A binder for this site on the TraR/DksA C4-type zinc finger protein from Dasania faces a mixed chemical problem. The helical surface sets greasy side chains among acidic and basic ones, so an antibody must cover the former without stranding the latter away from water. All structures and binding effects here are computed, and none has been measured in a laboratory.

Target: MMNTQDKNKLIKQIEQRVIFLKQELLANDSLSVKKQIQSDDSSANLDLTIGAPVDETVYAGHRKELAELVKSFEWLNSEDAGYCELCGNTIPVARLEVVPHSRSCIECAAKQH

Starting antibody Fv: VH: QVQLVQSGAELKKPGSSVKVSCKASGYTFTDDSINWVKQAPGQGLEWIGRIDLSYGKTHYNQDFKDKATLTVDKSTNTAYMELSSLRSEDTAVYYCARSVELIISDWGQGTLVTVSS VL: DIQMTQSPSTLSASVGDRVTITCKASENIYKFLSWYQQKPGKAPKLLIYGASTLQTGVPSRFSGSGSGTDFTLTISSLQPDDFATYYCGQDYQKTWTFGQGTKVEVK

In silico complex, binder last:
């Protein structure tokens, strides 16, 4: 069972990430940035047109990550915290610190592709 | 920018129903939601419920589940709230408000519904 | 449902004052709290979400703090435009709840 200190650290990390993703979703005008990256035409320019719709691909990625983080948040507050959802083995805290949106051990995650 | 424009004020008799519209203009993602909020005269804000603009999934404040019905017409980006069996305590300004991942960010101008004999 | 309790209900202040409004949740809502400003006859306006993140366009004299059950909205130096009613609201659960409001009025 995950100790209280590690659990609280992960919960804070997820909180911060969730708030950041919500900030990105709320500021959809900033995701449709009007700026062109000026690199003297020597690099890829991100051409962001004024009044363009919100980038559906970026929004979908943020919403998907947010949904998984919410599930991990609920899992960390449950009796199942720290146990792989697929096999029941303990997941190292170090893995959860890198991929807080995952509730699977590295072996089970690799099988899911 | 998202703008929410609500239908005009309504004067209703007790026992009747009213349907308030909330048209979203501009660009709205399919996962955005429209919330409805009641504010009785001189009172605070009371959340009624939320409807997802994509598939019409609803969540209700239990106090309003038998009073309010939330629907959406995707073809016009318009959300509706119907209040049934109106009583004098239903007199209020009703707001629609857009939320993104549950954060209520943009509000309509409000619709006054007055219920009197 | 999670209940949100604001204090004070009414606050009298002068331009230039530091104003502090508190909001208490009946359960742990982590940082999933927003603050709204409402002027008479107008719709509410989002000021702060995630307990402390300022919405775009909100003056920096507004700040929010807190986590868990206890939250604070602070106006560092009250301006004439800031006389209004302020509401907190939680978005931790799928069912939203608002505080009862705090009216900030001229002393």
């Amino acid at each position: 069972m995950m100790n209280t200190q590690d659990k609280n650290k992960l919960i804070k990390q997820i909180e911060q990430r969730v708030i950041f993703l919500k900030q990105e979703l709320l500021a959809n005008d900033s995701l449709s940035v009007k700026k062109q990256i000026q690199s003297d035409d020597s690099s890829a320019n991100l051409d962001l047109t004024i009044g363009a719709p919100v980038d559906e691909t970026v929004y979908a990625g943020h919403r998907k990550e947010l949904a998984e983080l919410v599930k991990s948040f609920e899992w960390l507050n449950s009796e199942d915290a720290g146990y792989c959802e697929l096999c029941g083995n303990t997941i190292p805290v170090a893995r959860l610190e890198v991929v807080p949106h995952s509730r699977s051990c590295i072996e089970c995650a690799a099988k899911q592709h | 920018q998202v703008q929410l424009v609500q239908s005009g004020a309504e004067l209703k008799k007790p026992g009747s129903s009213v349907k308030v519209s909330c048209k979203a203009s501009g660009y709205t993602f399919t996962d955005d939601s429209i919330n409805w909020v009641k504010q009785a005269p001189g009172q605070g804000l009371e959340w009624i419920g939320r409807i997802d603009l994509s598939y019409g999934k609803t969540h209700y404040n239990q106090d309003f589940k038998d009073k309010a019905t939330l629907t959406v017409d995707k073809s016009t980006n318009t959300a509706y709230m119907e209040l049934s069996s109106l009583r004098s305590e239903d007199t209020a300004v009703y707001y629609c408000a857009r939320s993104v991942e549950l954060i209520i960010s943009d509000w309509g101008q409000g619709t006054l519904v007055t219920v009197s004999s | 449902d999670i209940q949100m309790t604001q204090s004070p209900s009414t606050l009298s202040a002068s331009v230039g004052d530091r104003v502090t409004i508190t909001c208490k949740a009946s359960e742990n809502i982590y940082k999933f709290l927003s603050w709204y400003q409402q002027k008479p006859g107008k719709a509410p306006k989002l000021l702060i979400y995630g307990a402390s993140t300022l919405q775009t366009g909100v003056p920096s004299r507004f700040s929010g703090s807190g986590s868990g059950t206890d939250f604070t909205l602070t106006i560092s130096s009250l301006q004439p435009d800031d006389f209004a009613t302020y509401y907190c609201g939680q978005d931790y659960q799928k069912t939203w709840t608002f505080g009862q409001g705090t009216k900030v009025e001229v002393k």

Numbering runs sequentially along each chain.

Heavy-chain Glu101, in CDR-H3, lies against target Lys22, Leu25 and Leu66, makes a backbone hydrogen bond to Lys22 and forms a salt bridge with Arg63. Is the Glu101→Asp mutant predicted to bind better than the starting design?

Prediction: No, far worse. No reliable binding arrangement emerges. Aspartate keeps the charge but is one carbon shorter, so reach may matter in this setting.

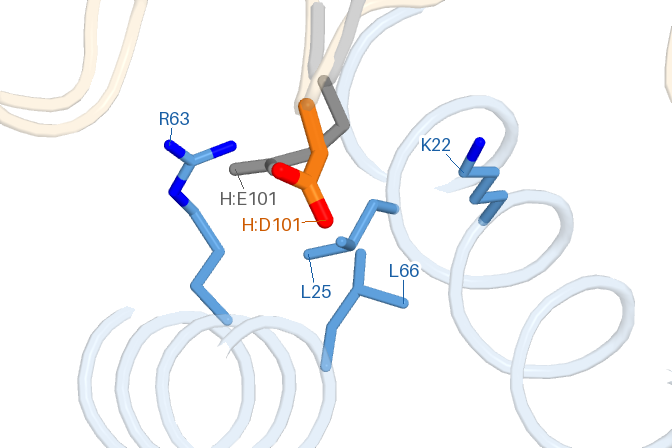
Heavy-chain Glu101→Asp near target Lys22, Leu25, Arg63 and Leu66, with the old side chain gray, the new one orange and target residues blue. Here and below, any dashes link polar atoms that lie close in one sampled model; only those that persist from model to model count as bonds in the text.

Heavy-chain Asp31, in CDR-H1, pairs with target Arg63, while light-chain framework Tyr49 rests on target Gln23 and Leu26. With Asp31→Asn and Tyr49→Asp, should the mutant bind more or less avidly than the starting design?

Prediction: Much less avidly. Its placement is uncertain. Removing a charge beside arginine or adding one beside leucine could each be costly.

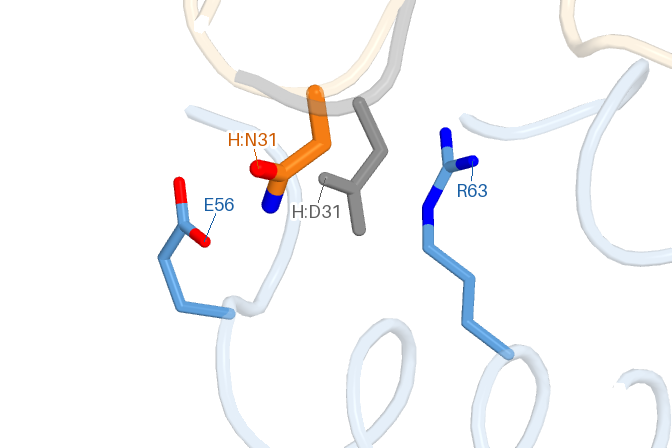
Heavy-chain Asp31→Asn, overlaid on the earlier design's pose, with target Glu56 and Arg63.

Light-chain Lys31, in CDR-L1, touches target Glu15 and Ile19 and makes a backbone hydrogen bond to Glu15. True or false: Lys31→Ser would boost predicted affinity.

Prediction: True, affinity goes up. Serine gives up Ile19 but keeps the backbone bond and adds another hydrogen bond to Glu15. A short hydroxyl probably suits this acid better than a flexible lysine that formed no salt bridge. This becomes the best design so far.

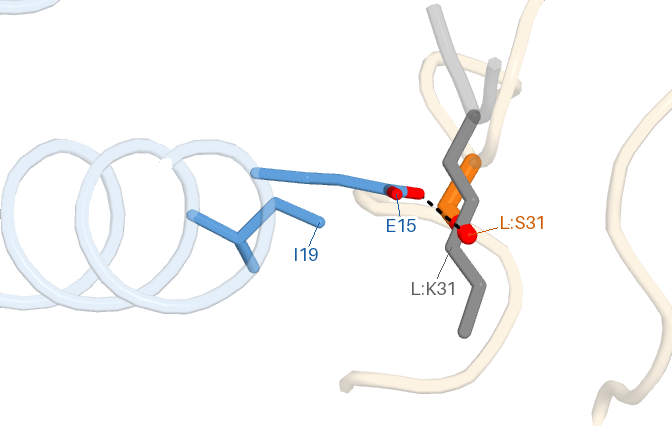
Light-chain Lys31→Ser with target Glu15 and Ile19.

Heavy-chain Tyr27, in CDR-H1, grazes target Asp29 and Ser32, and heavy-chain Arg98, in CDR-H3, forms a salt bridge with Asp29. Do Tyr27→Gly and Arg98→Lys together favor or disfavor modelled binding?

Prediction: Neither, it seems. Lysine preserves the bridge, glycine brushes target Val33 and Gln36, and heavy-chain Val2 meets Val33. The ring appears dispensable, but neither substitution is kept.

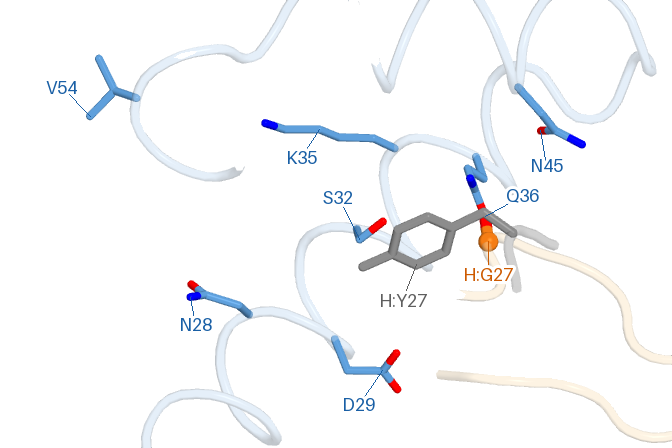
Heavy-chain Tyr27→Gly with target residues including Asp29, Ser32 and Gln36.

In CDR-H3, heavy-chain Arg98 pairs with target Asp29, and Ile103 sits against target Lys22 and Leu26. Can you tell whether Arg98→Gly with Ile103→Tyr improves or worsens predicted binding?

Prediction: Worsens it greatly. No dependable complex forms. The lost charge, a looser loop or crowding by the tyrosine could be responsible.

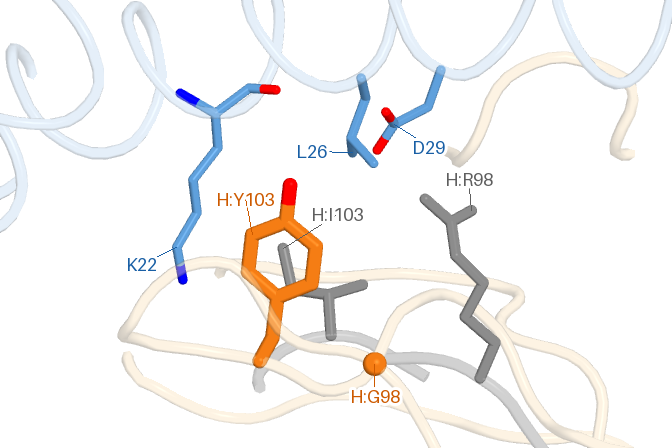
Heavy-chain Ile103→Tyr and Arg98→Gly with target Lys22, Leu26 and Asp29.

Heavy-chain Glu101 contacts target Lys22, Leu66 and Arg63, while light-chain Tyr92, in CDR-L3, leans on target Phe73. Is a mutant with Glu101→Leu and Tyr92→Phe predicted to beat the best design so far?

Prediction: No, it is far worse, with no trustworthy placement. Leucine cannot pair with either basic residue, a plausible cause, although the missing tyrosine hydroxyl may contribute.

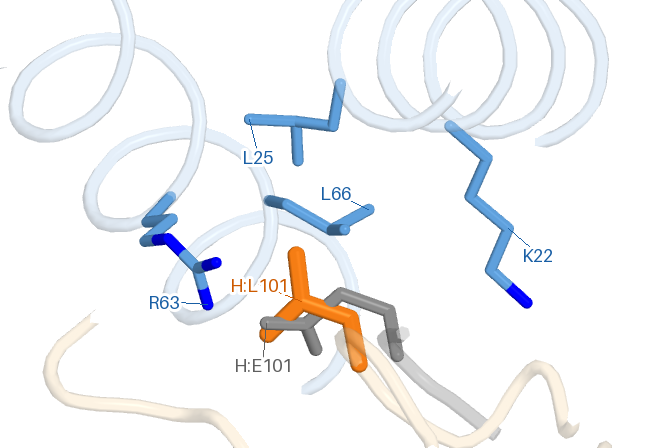
Heavy-chain Glu101→Leu with target Lys22, Leu25, Arg63 and Leu66.

With light-chain Ser31 in place, heavy-chain Glu101 still spans target Lys22 and Arg63. Should Glu101→Asp alone make this design bind more or less avidly?

Prediction: Less avidly. Aspartate holds on to Lys22 and Leu66 but loses the Arg63 bridge, and heavy-chain Phe29 leaves target Tyr59. The shorter acid seems to fit this loop less well.

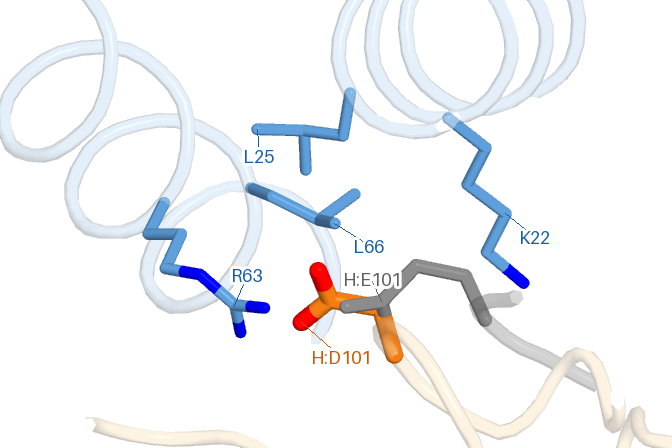
Heavy-chain Glu101→Asp with target Lys22, Leu25, Arg63 and Leu66.

Light-chain Thr53, in CDR-L2, touches target Gln23, and heavy-chain Glu101 bridges to target Arg63. True or false: Thr53→Gln with Glu101→Asp would raise computed affinity.

Prediction: False, affinity goes down. Aspartate pairs with target Lys22 instead of Arg63, glutamine lies against target Ile19, and light-chain Tyr30 loses target Glu15. Glutamine evidently does not make up for the shortened acid.

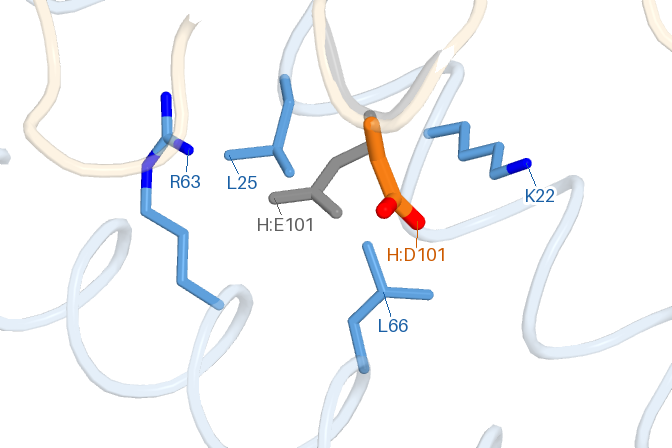
Heavy-chain Glu101→Asp, from the mutant also carrying light-chain Thr53→Gln, with target Lys22, Arg63 and Leu66.

Heavy-chain Tyr27 skims target Asp29 and Ser32, and heavy-chain Ser105, in CDR-H3, only just reaches target Leu26. Are Tyr27→Phe and Ser105→Thr expected to favor or disfavor binding?

Prediction: Neither, apparently. Phenylalanine finds no lasting partner. Threonine settles against Leu26 while heavy-chain Ile103 loses it, perhaps an even trade. Both substitutions are set aside.

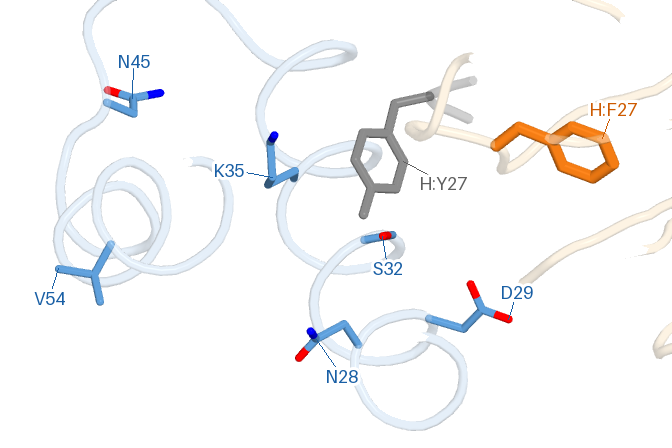
Heavy-chain Tyr27→Phe with target residues including Asp29 and Ser32.

Light-chain Tyr49 covers target Gln23 and Leu26, and light-chain Tyr92 meets target Phe73. Does the pair Tyr49→Ser and Tyr92→Arg improve or worsen modelled binding?

Prediction: Improves it. Serine hydrogen-bonds to Gln23, while arginine stays against Phe73 and adds a salt bridge to target Glu74. Light-chain Gln55 gains a hydrogen bond to Gln23, and light-chain Asp91 pairs with target Lys22. These polar gains seem to outweigh losing the bridge from heavy-chain Asp32 to target Arg63 and the packing of light-chain Ser31 on target Glu15. Both substitutions enter the best design so far, with their separate shares unknown.

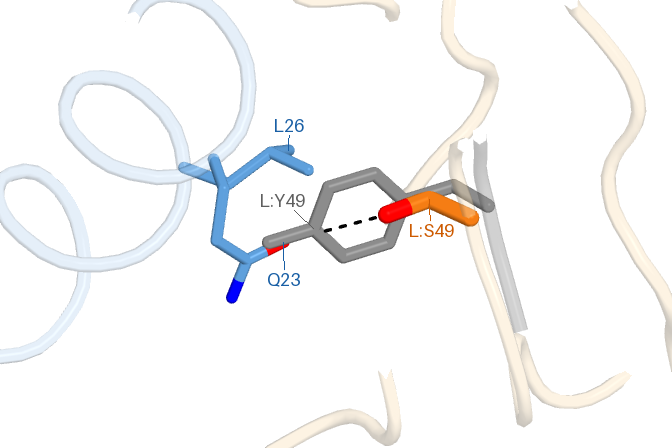
Light-chain Tyr49→Ser with target Gln23 and Leu26.

Heavy-chain Asp31 and Glu101 both form salt bridges with target Arg63, and Asp31 also makes a backbone hydrogen bond to it. Is the mutant with Asp31→His and Glu101→Asp predicted to be the better binder?

Prediction: No, worse. Histidine keeps the backbone bond and touches target Tyr59, but loses the bridge. Asp101 retains its own bridge here, so reach to Arg63 cannot by itself explain the poor showings of this substitution.

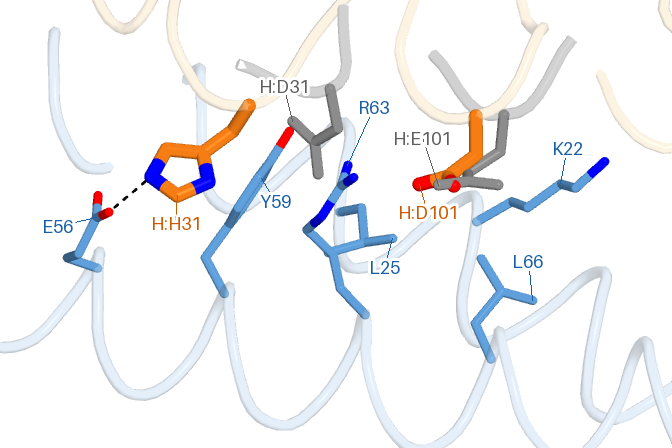
Heavy-chain Glu101→Asp and Asp31→His with target residues including Lys22, Tyr59 and Arg63.

Consider heavy-chain Asp31→His alone, replacing that acidic partner of target Arg63. Would you expect it to bind more or less avidly than the best design so far?

Prediction: About equally avidly. Histidine packs against and hydrogen-bonds to both target Tyr59 and Arg63, plausibly repaying the lost bridge. It is not kept, but it suggests that the previous decline involved Asp101.

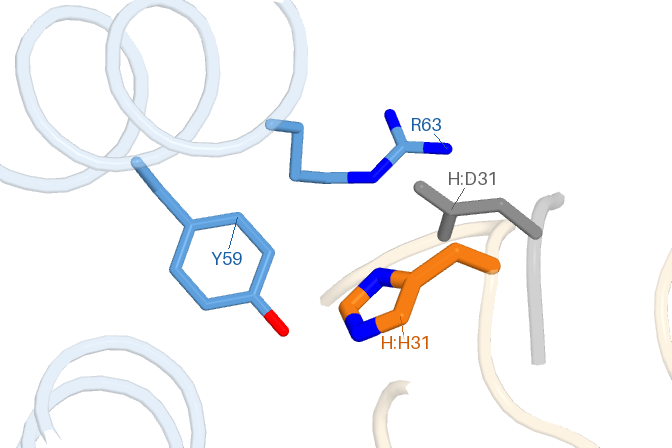
Heavy-chain Asp31→His with target Tyr59 and Arg63.

Heavy-chain Glu101 contacts target Lys22, Arg63 and Leu66, and nearby heavy-chain Ile103 rests on target Lys22 and Leu26. True or false: Glu101→Asp with Ile103→Leu would boost predicted affinity.

Prediction: True, affinity rises. Aspartate leaves Arg63 and Leu66 and forms a salt bridge with Lys22, while leucine keeps the partners of isoleucine. On the heavy chain, Asp32 regains Arg63 and Ser105 meets Leu26, although Arg98 comes close to the like-charged Arg63. Leucine may let the loop settle around the shorter acid, but it is not tested alone. The pair joins the best design so far.

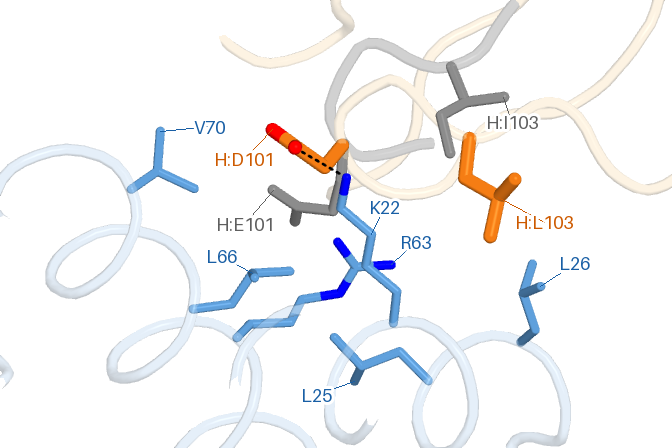
Heavy-chain Glu101→Asp and Ile103→Leu with target residues including Lys22, Leu26 and Arg63.

Heavy-chain Arg98 now sits near target Arg63, and light-chain Ser31 hydrogen-bonds to target Glu15. Do Arg98→Leu and Ser31→Tyr favor or disfavor computed binding?

Prediction: They strongly disfavor it. No convincing arrangement is found, despite the removal of a possible repulsion. Tyrosine may crowd Glu15, or Arg98 may help shape its loop.

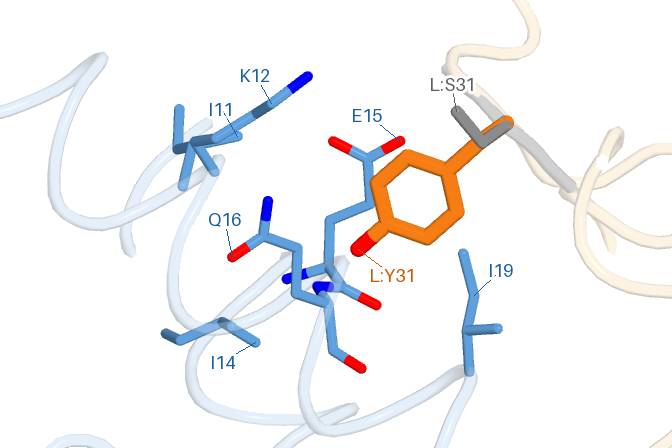
Light-chain Ser31→Tyr, overlaid on the earlier design's pose, with target residues including Glu15 and Ile19.

Heavy-chain Asp32 pairs with target Arg63, and heavy-chain Asp101 with target Lys22. Can you tell whether Asp32→Glu with Asp101→Ala improves or worsens predicted binding?

Prediction: Worsens it sharply. The antibody shifts, and heavy-chain Arg98 moves away from Arg63. Glu32 keeps its bridge, while alanine touches Lys22 and target Leu66 and makes a backbone bond to Lys22. Losing the charge at 101 is a likely cause, though the longer acid at 32 may share it.

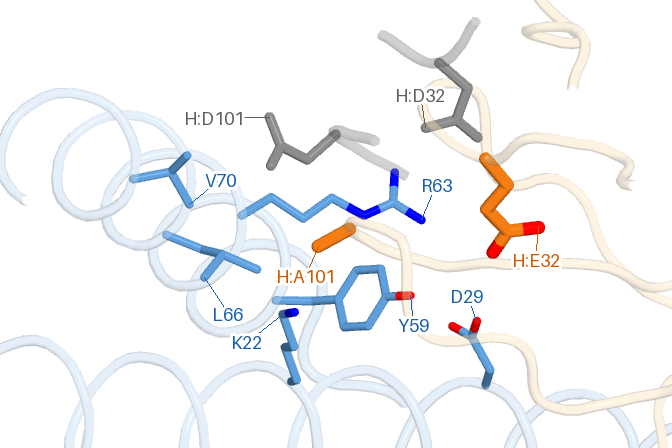
Heavy-chain Asp101→Ala and Asp32→Glu with target residues including Lys22, Arg63 and Leu66.

The best design overall carries heavy-chain Glu101→Asp and Ile103→Leu with light-chain Lys31→Ser, Tyr49→Ser and Tyr92→Arg. It is predicted to bind far better than the start, through a confidently modelled interface.

Final design: VH: QVQLVQSGAELKKPGSSVKVSCKASGYTFTDDSINWVKQAPGQGLEWIGRIDLSYGKTHYNQDFKDKATLTVDKSTNTAYMELSSLRSEDTAVYYCARSVDLLISDWGQGTLVTVSS VL: DIQMTQSPSTLSASVGDRVTITCKASENIYSFLSWYQQKPGKAPKLLISGASTLQTGVPSRFSGSGSGTDFTLTISSLQPDDFATYYCGQDRQKTWTFGQGTKVEVK

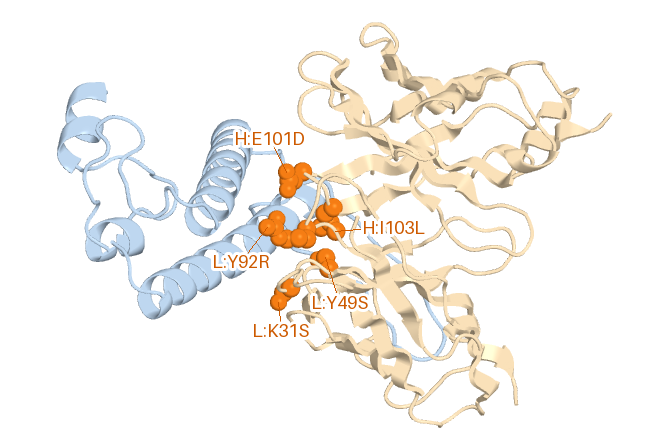
The whole final complex, with the target pale blue, the binder pale orange and side chains that differ from the start as orange spheres.

For this target, the predictions favor acids facing Lys22 and Arg63. Heavy-chain Asp101 and light-chain Asp91 serve Lys22, while heavy-chain Asp31 and Asp32 serve Arg63, with histidine tolerated at 31. Acid length depends on context: at heavy-chain 101, glutamate does better beside Ile103, and aspartate succeeds only together with Leu103.

They also favor nonpolar cover, with heavy-chain Val100 and Leu103 over the target's Leu25 and Leu26 patch, and light-chain Tyr30 and Phe32 over its Ile11, Val18, Ile19 and Phe73. Small hydroxyls at light-chain 31 and 49 suit target Glu15 and Gln23, and arginine at light-chain 92 reaches both target Phe73 and Glu74. Heavy-chain 27 appears to matter little.

The predictions argue against an uncharged residue at heavy-chain 98 or 101, tyrosine at heavy-chain 103 or light-chain 31, and aspartate at light-chain 49 combined with asparagine at heavy-chain 31. All of these appear only in paired substitutions, so none is individually established as harmful.